Client: A phenylalanine in a strand-rich patch stands out on my target, a polymer-forming cytoskeletal protein from Planctomycetota, possibly just one domain of it. My binder is a nanobody, numbered sequentially along its chain.

Target: MAENSGGNTVIGSDASFKGEITFEGAMRVDGKFEGKIHSKGKLSLGRTAEIQAEVNAAHVTIEGGFRGQVSAQDRVEIAATARVQGDIRSTKLVVAEGATLVGNVNVSPDALKGSAPVNPQQPRPPEPPRR

Starting nanobody: QVQLQESGGGVVGPGGSLRLACAFSGRTSSILLAAWFRQTPGEERDFVAAINWNNGGTSYGDFVEGRFTITRDNAKNTVNLQMNFLKPEDTADYYCAAFVLSSRGTLEIYWGQGTQVTVSS

This is the structural model for those sequences.
Amino acid sequence: MAENSGGNTVIGSDASFKGEITFEGAMRVDGKFEGKIHSKGKLSLGRTAEIQAEVNAAHVTIEGGFRGQVSAQDRVEIAATARVQGDIRSTKLVVAEGATLVGNVNVSPDALKGSAPVNPQQPRPPEPPRR
Amino acid sequence: QVQLQESGGGVVGPGGSLRLACAFSGRTSSILLAAWFRQTPGEERDFVAAINWNNGGTSYGDFVEGRFTITRDNAKNTVNLQMNFLKPEDTADYYCAAFVLSSRGTLEIYWGQGTQVTVSS
Repeated sequence: MAENSGGNTVIGSDASFKGEITFEGAMRVDGKFEGKIHSKGKLSLGRTAEIQAEVNAAHVTIEGGFRGQVSAQDRVEIAATARVQGDIRSTKLVVAEGATLVGNVNVSPDALKGSAPVNPQQPRPPEPPRR
Repeated sequence: QVQLQESGGGVVGPGGSLRLACAFSGRTSSILLAAWFRQTPGEERDFVAAINWNNGGTSYGDFVEGRFTITRDNAKNTVNLQMNFLKPEDTADYYCAAFVLSSRGTLEIYWGQGTQVTVSS
């Protein structure tokens, strides 16, 4: 039994929204959103979320409906309840049994890393595993 | 909690102007985005305008194209929607919304009660 609170209600499932949210740290979305989401942190889309967006984050977990593009620096996790349609780019992808995922997937250790030459005078970016 | 109160609605003739305001109270420091939506009876809600709280970037629904301007006043915790060149099809209930990052890290959306704009022809 879910319930409506007066202060946290998404109105209209068909609203065309072109807004942009930027956040740091972690954020969870349980409602409807359309637009762009940018972060260097963690985004979680809950089971009741219905998202149509271009998402850029470090870590994305999807439990609900998603349509659009995801670029996650560290990983994308797609839970068993998720319904995903679109493009995913990440260094890691975890898909639980039962999830729906339709679209293009680009997953590699270098998916989001620039192809710059190593600069001996600067601190290196996080290096590939040396071991 | 964030509370929102719209004002500025009313009746205006075609080509006229109105300025809507949305006053925020409560825990406003966690707002990520403020927006305006509109709804006409029997139709679905349309996105009007949004302003990103972090960088001030704005976006507008396609039907707005240059007629409306969203701005914010950080000192007063308000967001305004200047509406110019109003047309009969702009008649609707206008709602402000705040997208808020709660202390638990959940995106919460708070809505105002709405303010009616009527453009009579």

Consultant: That is the target's F17, contacted by the binder's L33, F37, F47, A50 and F99. Further along the site, the binder's CDR3 loop lies against the target's M27, R28 and V29. All structures and effects on binding here are computed estimates, untested by experiment. Each design adds mutations to the incumbent, the best binder so far, and is compared with it.

Client: Comment on whether G105N+Y110W favours or disfavours binding.

Consultant: It is predicted to favour binding and becomes the incumbent. In CDR3, N105 keeps glycine's backbone hydrogen bond with the target's R28 and adds side-chain packing on A26. W110 grazes the target's G7, as tyrosine does, and also N8, while the binder's T106 loses contact with R28. Either mutation could account for the gain.

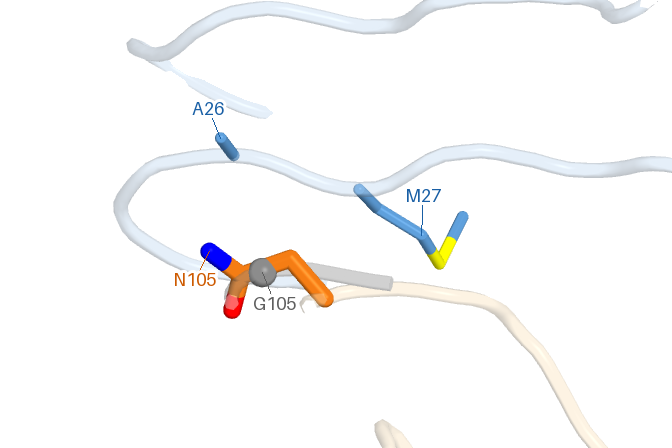
G105N beside the target's A26 and M27, with the old side chain gray, the new one orange and target residues blue. Dashes in these pictures mark polar contacts in a single prediction; some don't hold up in repeat predictions, and the text doesn't count them.

Client: Does F99V+N105F favour binding or disfavour it?

Consultant: Strongly disfavours it, in the prediction, and no reliable pose emerges. Valine may be too short to replace F99 against the target's F17 and I21, or a ring at 105 may crowd A26.

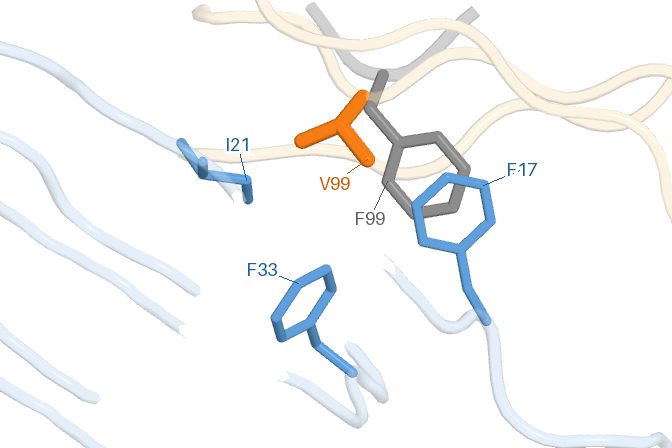
F99V with the target's F17, I21 and F33.

Client: Is L33I+N105Q deleterious?

Consultant: Yes, it is predicted to be highly deleterious, with no dependable placement. In CDR1, L33 rests on the target's F17 and I21, and isoleucine branches nearer the backbone. Glutamine lengthens the side chain beside the target's A26. Both are conservative changes, and either might spoil a close fit.

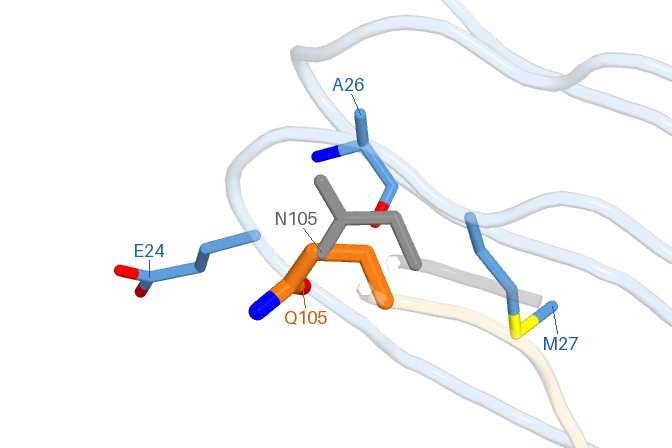
N105Q near the target's E24, A26 and M27.

Client: How's binding affected by L101H?

Consultant: Positively, in the model, so it joins the incumbent. Leucine in this CDR3 position touches only the target's M27. Histidine keeps that, reaches F23 and hydrogen-bonds to the backbone of A26. A ring that both packs and bonds probably suits this partly polar spot. Elsewhere, the binder's L32 gains M27, though N52 loses its bond to T22 and L107 its contact with I21.

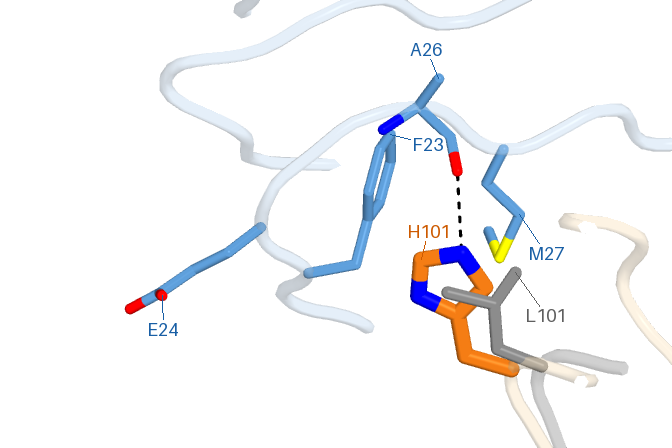
L101H among the target's F23, E24, A26 and M27.

Client: Comment on N52Q+L107F.

Consultant: It is expected to disfavour binding heavily, and its pose is uncertain. The incumbent's N52, in CDR2, hydrogen-bonds to the target's E20 backbone. Its L107, in CDR3, packs on M27 and V29 and makes a backbone hydrogen bond with R28. Larger side chains could upset either arrangement.

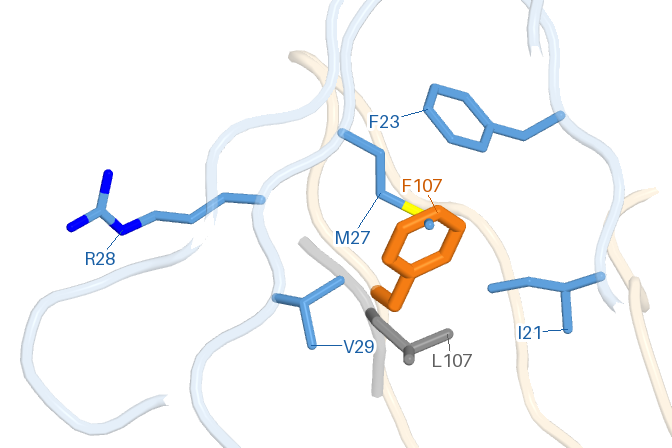
L107F overlaid on the incumbent's pose, near the target's M27, R28 and V29.

Client: Does F99R+E108K favour binding or disfavour it?

Consultant: The prediction strongly disfavours it and gives no trustworthy pose. Arginine puts a charge where F99 meets the target's hydrophobic F17, a plausible cost. E108 has no stable target contact here, but its charge reversal could matter too.

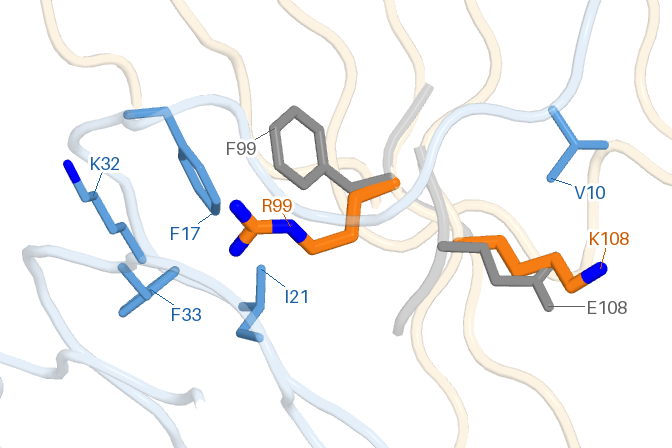
F99R+E108K overlaid on the incumbent's pose, near the target's V10, F17, I21, K32 and F33.

Client: Is L107F alone deleterious?

Consultant: Yes, severely so in the model, again without a reliable pose. Leucine's place against the target's M27 and V29 apparently cannot take a rigid ring, which might also disturb the backbone bond with R28. This mutation could suffice to explain the N52Q+L107F result.

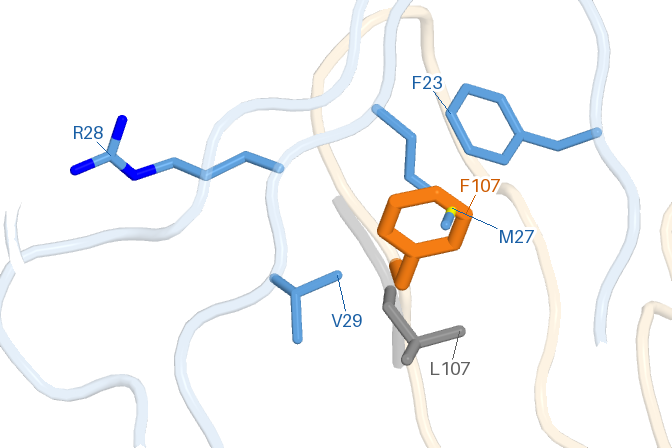
L107F overlaid on the incumbent's pose, beside the target's F23, M27, R28 and V29.

Client: How's binding affected by S59Y+F99L?

Consultant: Very positively, by prediction, and both mutations enter the incumbent. In CDR2, Y59 trades serine's hydrogen bond to the target's K18 backbone for packing along K18, G19 and E20. Glycine's lack of a side chain may let the ring lie close. L99 keeps the target's F17 and reaches F33. The binder's A35, A97 and I109 now also meet F17, suggesting a snugger pocket, although L32 loses F23 and M27. The mutations' separate shares are unclear.

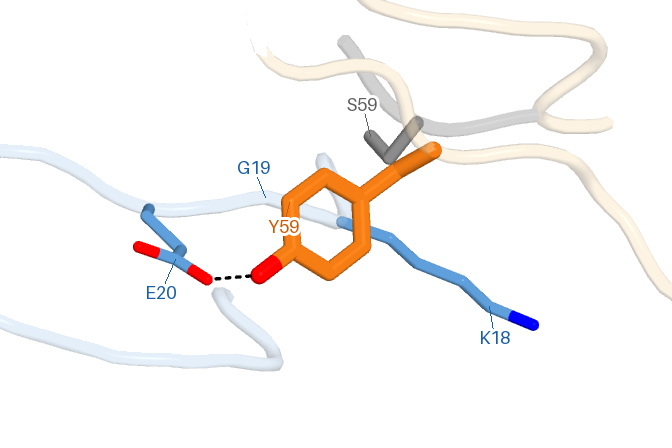
S59Y along the target's K18, G19 and E20.

Client: Comment on whether L33M+L99P favours binding.

Consultant: It markedly disfavours predicted binding. M33 retains the target's F17 but exchanges I21 for G19 and E20, while P99 retains F17 and loses F33. The binder's L32 regains M27, but F47, A97 and I109 all lose F17. The pocket seems to loosen, perhaps through methionine's different reach or proline's constrained backbone.

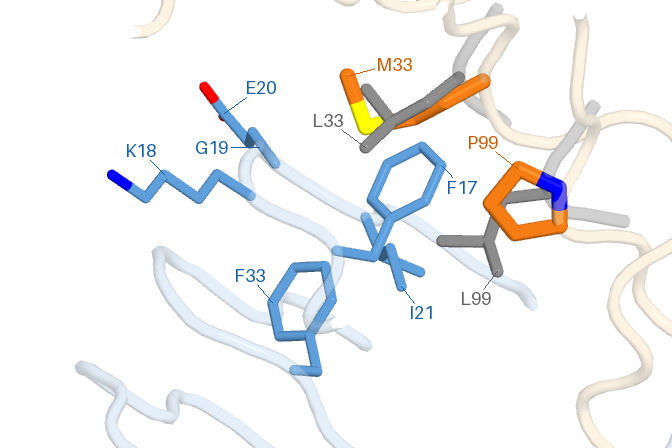
L33M+L99P with the target's F17, G19, E20, I21 and F33.

Client: Does I109L favour binding or disfavour it?

Consultant: Disfavours it sharply, according to the model. Like isoleucine, leucine in this CDR3 position touches the target's F17, and it adds I11 and a backbone hydrogen bond with T9. The binder's L32 and T106 gain contacts too, while its framework residue F47 loses F17. That loss may matter, but the contacts don't readily explain so large a drop.

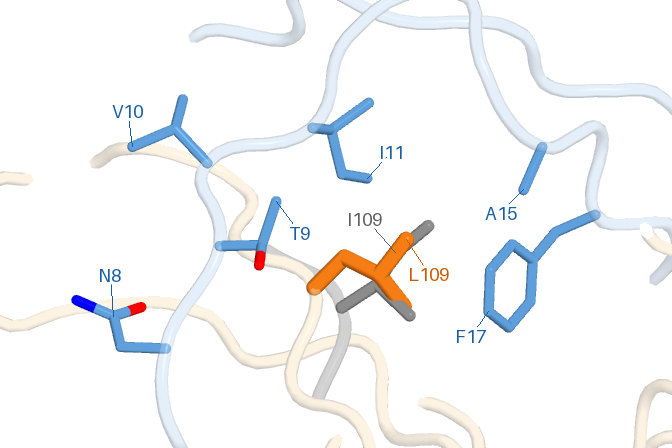
I109L near the target's T9, I11 and F17.

Client: Is H101L+W110Y deleterious?

Consultant: Yes, very deleterious in the prediction. Both mutations restore starting residues. L101 keeps the target's M27 but gives up F23 and the A26 backbone bond. W110 by now packs on the target's G6 and N8, whereas the smaller tyrosine finds no lasting contact.

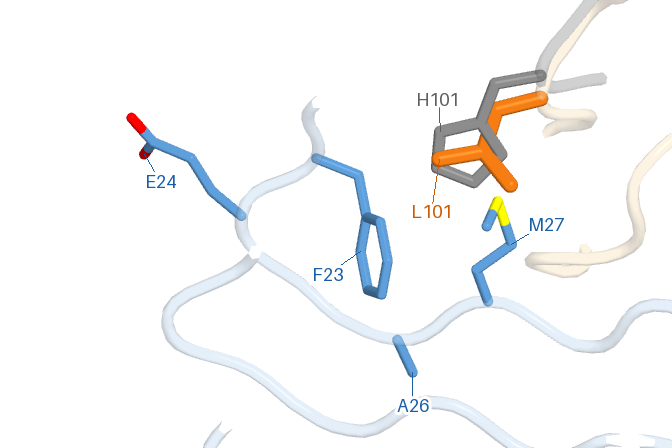
H101L beside the target's F23, E24, A26 and M27.

Client: How's binding affected by L107Y?

Consultant: Very negatively, as modelled, with no convincing pose. Tyrosine shares phenylalanine's bulk and adds a hydroxyl where leucine meets the target's hydrophobic M27 and V29. This strengthens the inference that aromatic rings fit poorly here.

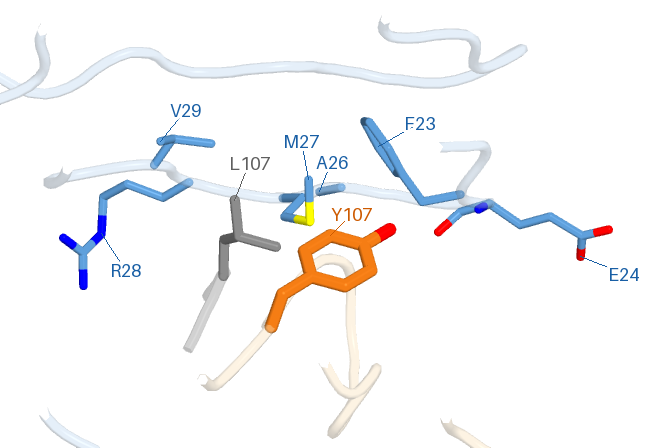
L107Y overlaid on the incumbent's pose, near the target's M27, R28 and V29.

Client: Comment on Y59K.

Consultant: It is predicted to disfavour binding greatly. Tyrosine's packing along the target's K18, G19 and E20 disappears, and lysine finds no stable partner. The binder shifts position, and its F47 leaves F17. A flexible, positively charged chain near the target's K18 seems a poor substitute for a flat ring.

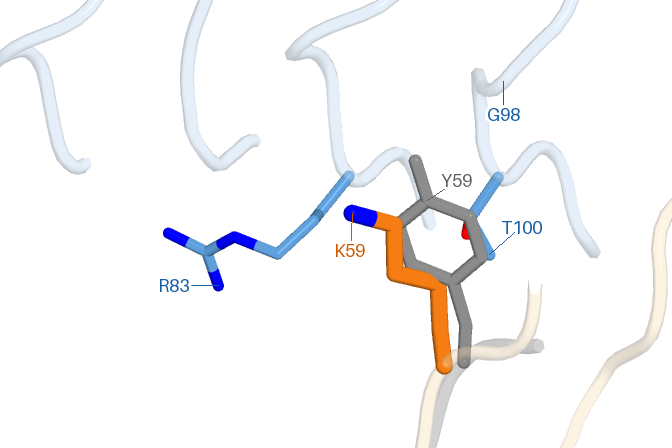
Y59K with the incumbent overlaid on the new pose, near the target's R83, G98 and T100.

Client: Does H101L alone favour binding or disfavour it?

Consultant: Disfavours it, in the model. Leucine again holds only the target's M27, without F23 or the A26 hydrogen bond. The drop is clear but smaller than with H101L+W110Y, which suggests that the binder's W110 contributes as well.

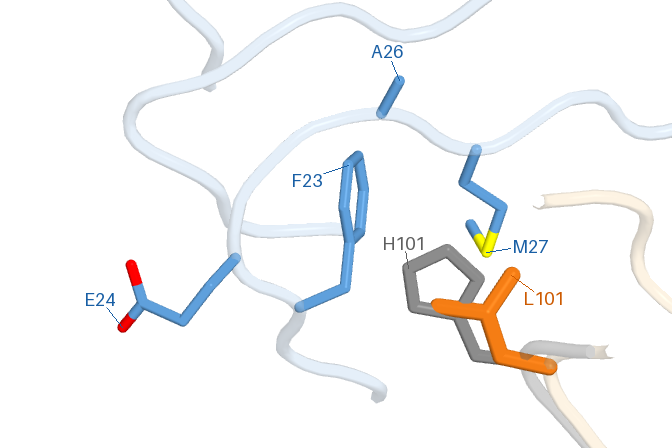
H101L with the target's F23, E24, A26 and M27.

Client: Is N52R+I109L deleterious?

Consultant: Yes, the expected loss is large, and the pose is unresolved. I109L, beside the target's F17, is already costly alone but still gives a pose. Replacing N52 with long, charged arginine may do further harm by disrupting the bond to the target's E20 backbone.

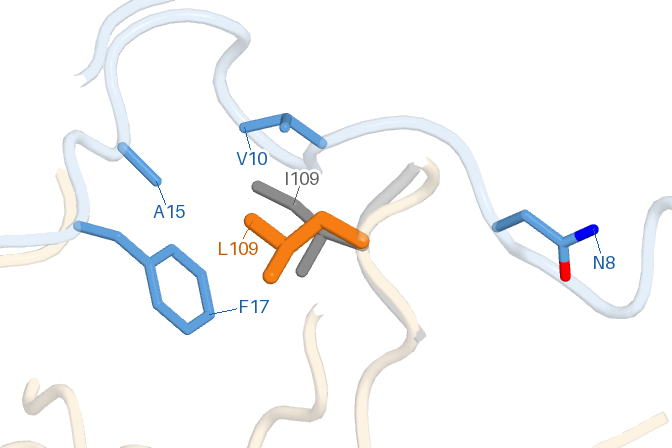
I109L overlaid on the incumbent's pose, near the target's N8, V10, A15 and F17.

Client: How's binding affected by N105L+L107M?

Consultant: Negatively, by a wide predicted margin. Both positions keep their backbone bonds with the target's R28. L105 still packs on A26, and M107 adds I21 to M27 and V29. The local contacts therefore don't explain it. Further away, the binder's F47 loses F17 and W110 loses N8, hinting at a subtly altered fit.

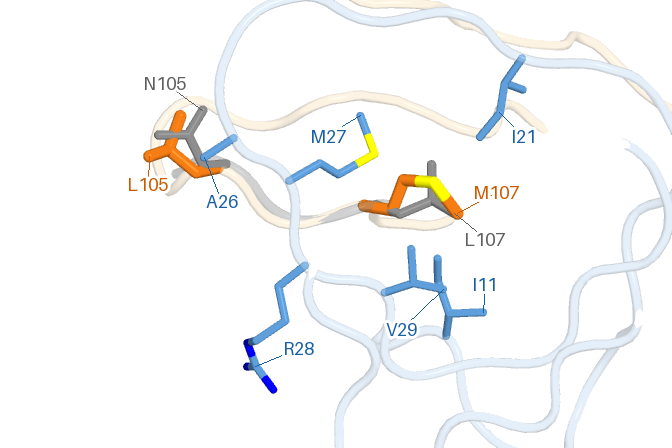
N105L+L107M among the target's I21, A26, M27, R28 and V29.

Client: Comment on whether L32F+N52Y favours binding.

Consultant: It strongly disfavours binding in the prediction, which settles on no reliable pose. The incumbent's L32, in CDR1, touches the target's I21, and N52 bonds to the adjacent E20 backbone. The rings may crowd this strand, and tyrosine is unlikely to reproduce asparagine's bond.

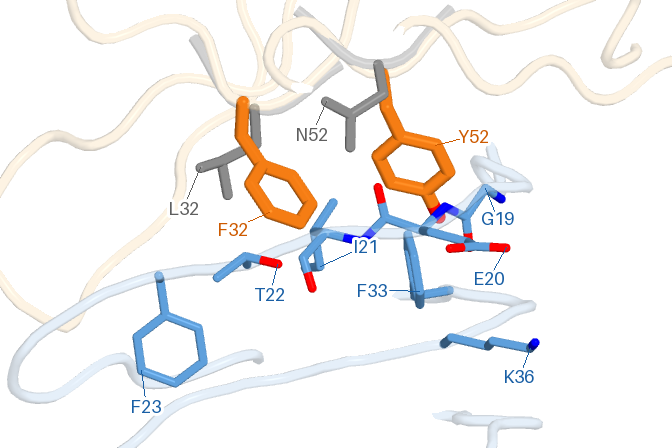
L32F+N52Y overlaid on the incumbent's pose, near the target's E20, I21, T22 and F23.

Client: Does L32H+N52T favour binding or disfavour it?

Consultant: Disfavours it heavily, as computed, and the placement is again uncertain. Histidine brings polarity to the target's hydrophobic I21, and threonine may be too short to reach the E20 backbone. Neither effect is isolated.

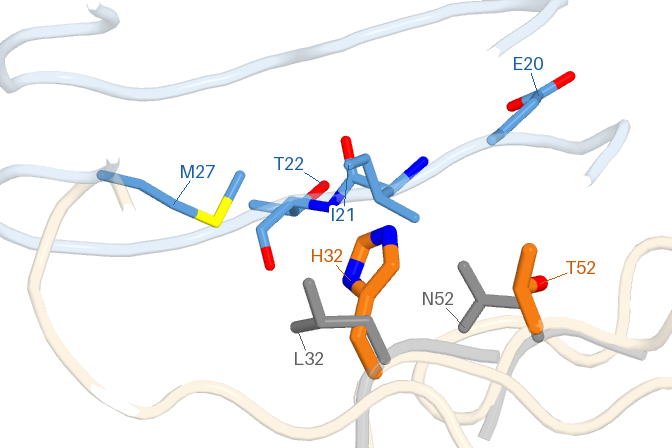
L32H+N52T overlaid on the incumbent's pose, near the target's E20, I21, T22 and M27.

Client: Which design is best overall?

Consultant: The one carrying S59Y+F99L+L101H+G105N+Y110W. It is predicted to bind far better than the start, with a confidently modelled interface.

Final nanobody: QVQLQESGGGVVGPGGSLRLACAFSGRTSSILLAAWFRQTPGEERDFVAAINWNNGGTYYGDFVEGRFTITRDNAKNTVNLQMNFLKPEDTADYYCAALVHSSRNTLEIWWGQGTQVTVSS

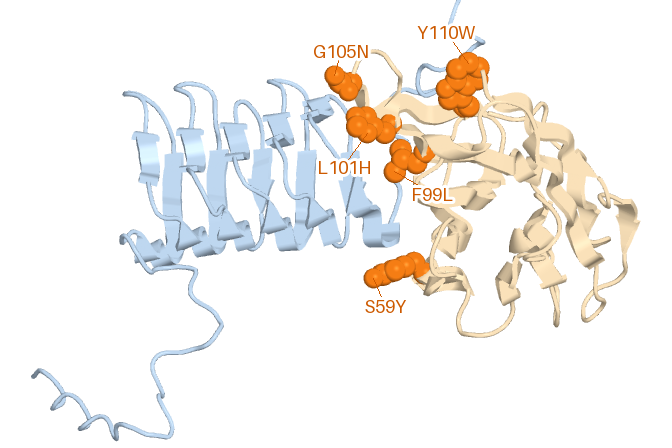
The final complex, with the target pale blue, the binder pale orange and side chains that differ from the start as orange spheres.

Client: What does this target want from a binder?

Consultant: The predictions favour a hydrophobic pocket around the target's F17, formed by the binder's L33, A35, F37, F47, A97, L99 and I109. Shape seems to matter, since even leucine at 109 is costly, and several weaker designs lose F47's contact with F17.

Along the target's K18 to I21, they favour a flat tyrosine at binder position 59, with N52 bonding to the backbone and L32 covering I21. Around the target's A26 to V29, they favour histidine at 101 for packing and hydrogen bonding, and N105 and L107 for a close fit with backbone bonds to R28. Tryptophan at 110 appears useful against the target's G6 and N8.

They argue most directly against aromatic rings at binder position 107, lysine at 59, and leucine at 101 or 109. Replacing L32, L33, N52 or N105, or putting valine, proline or arginine at 99, also looks unfavourable, though that evidence comes only from paired mutations.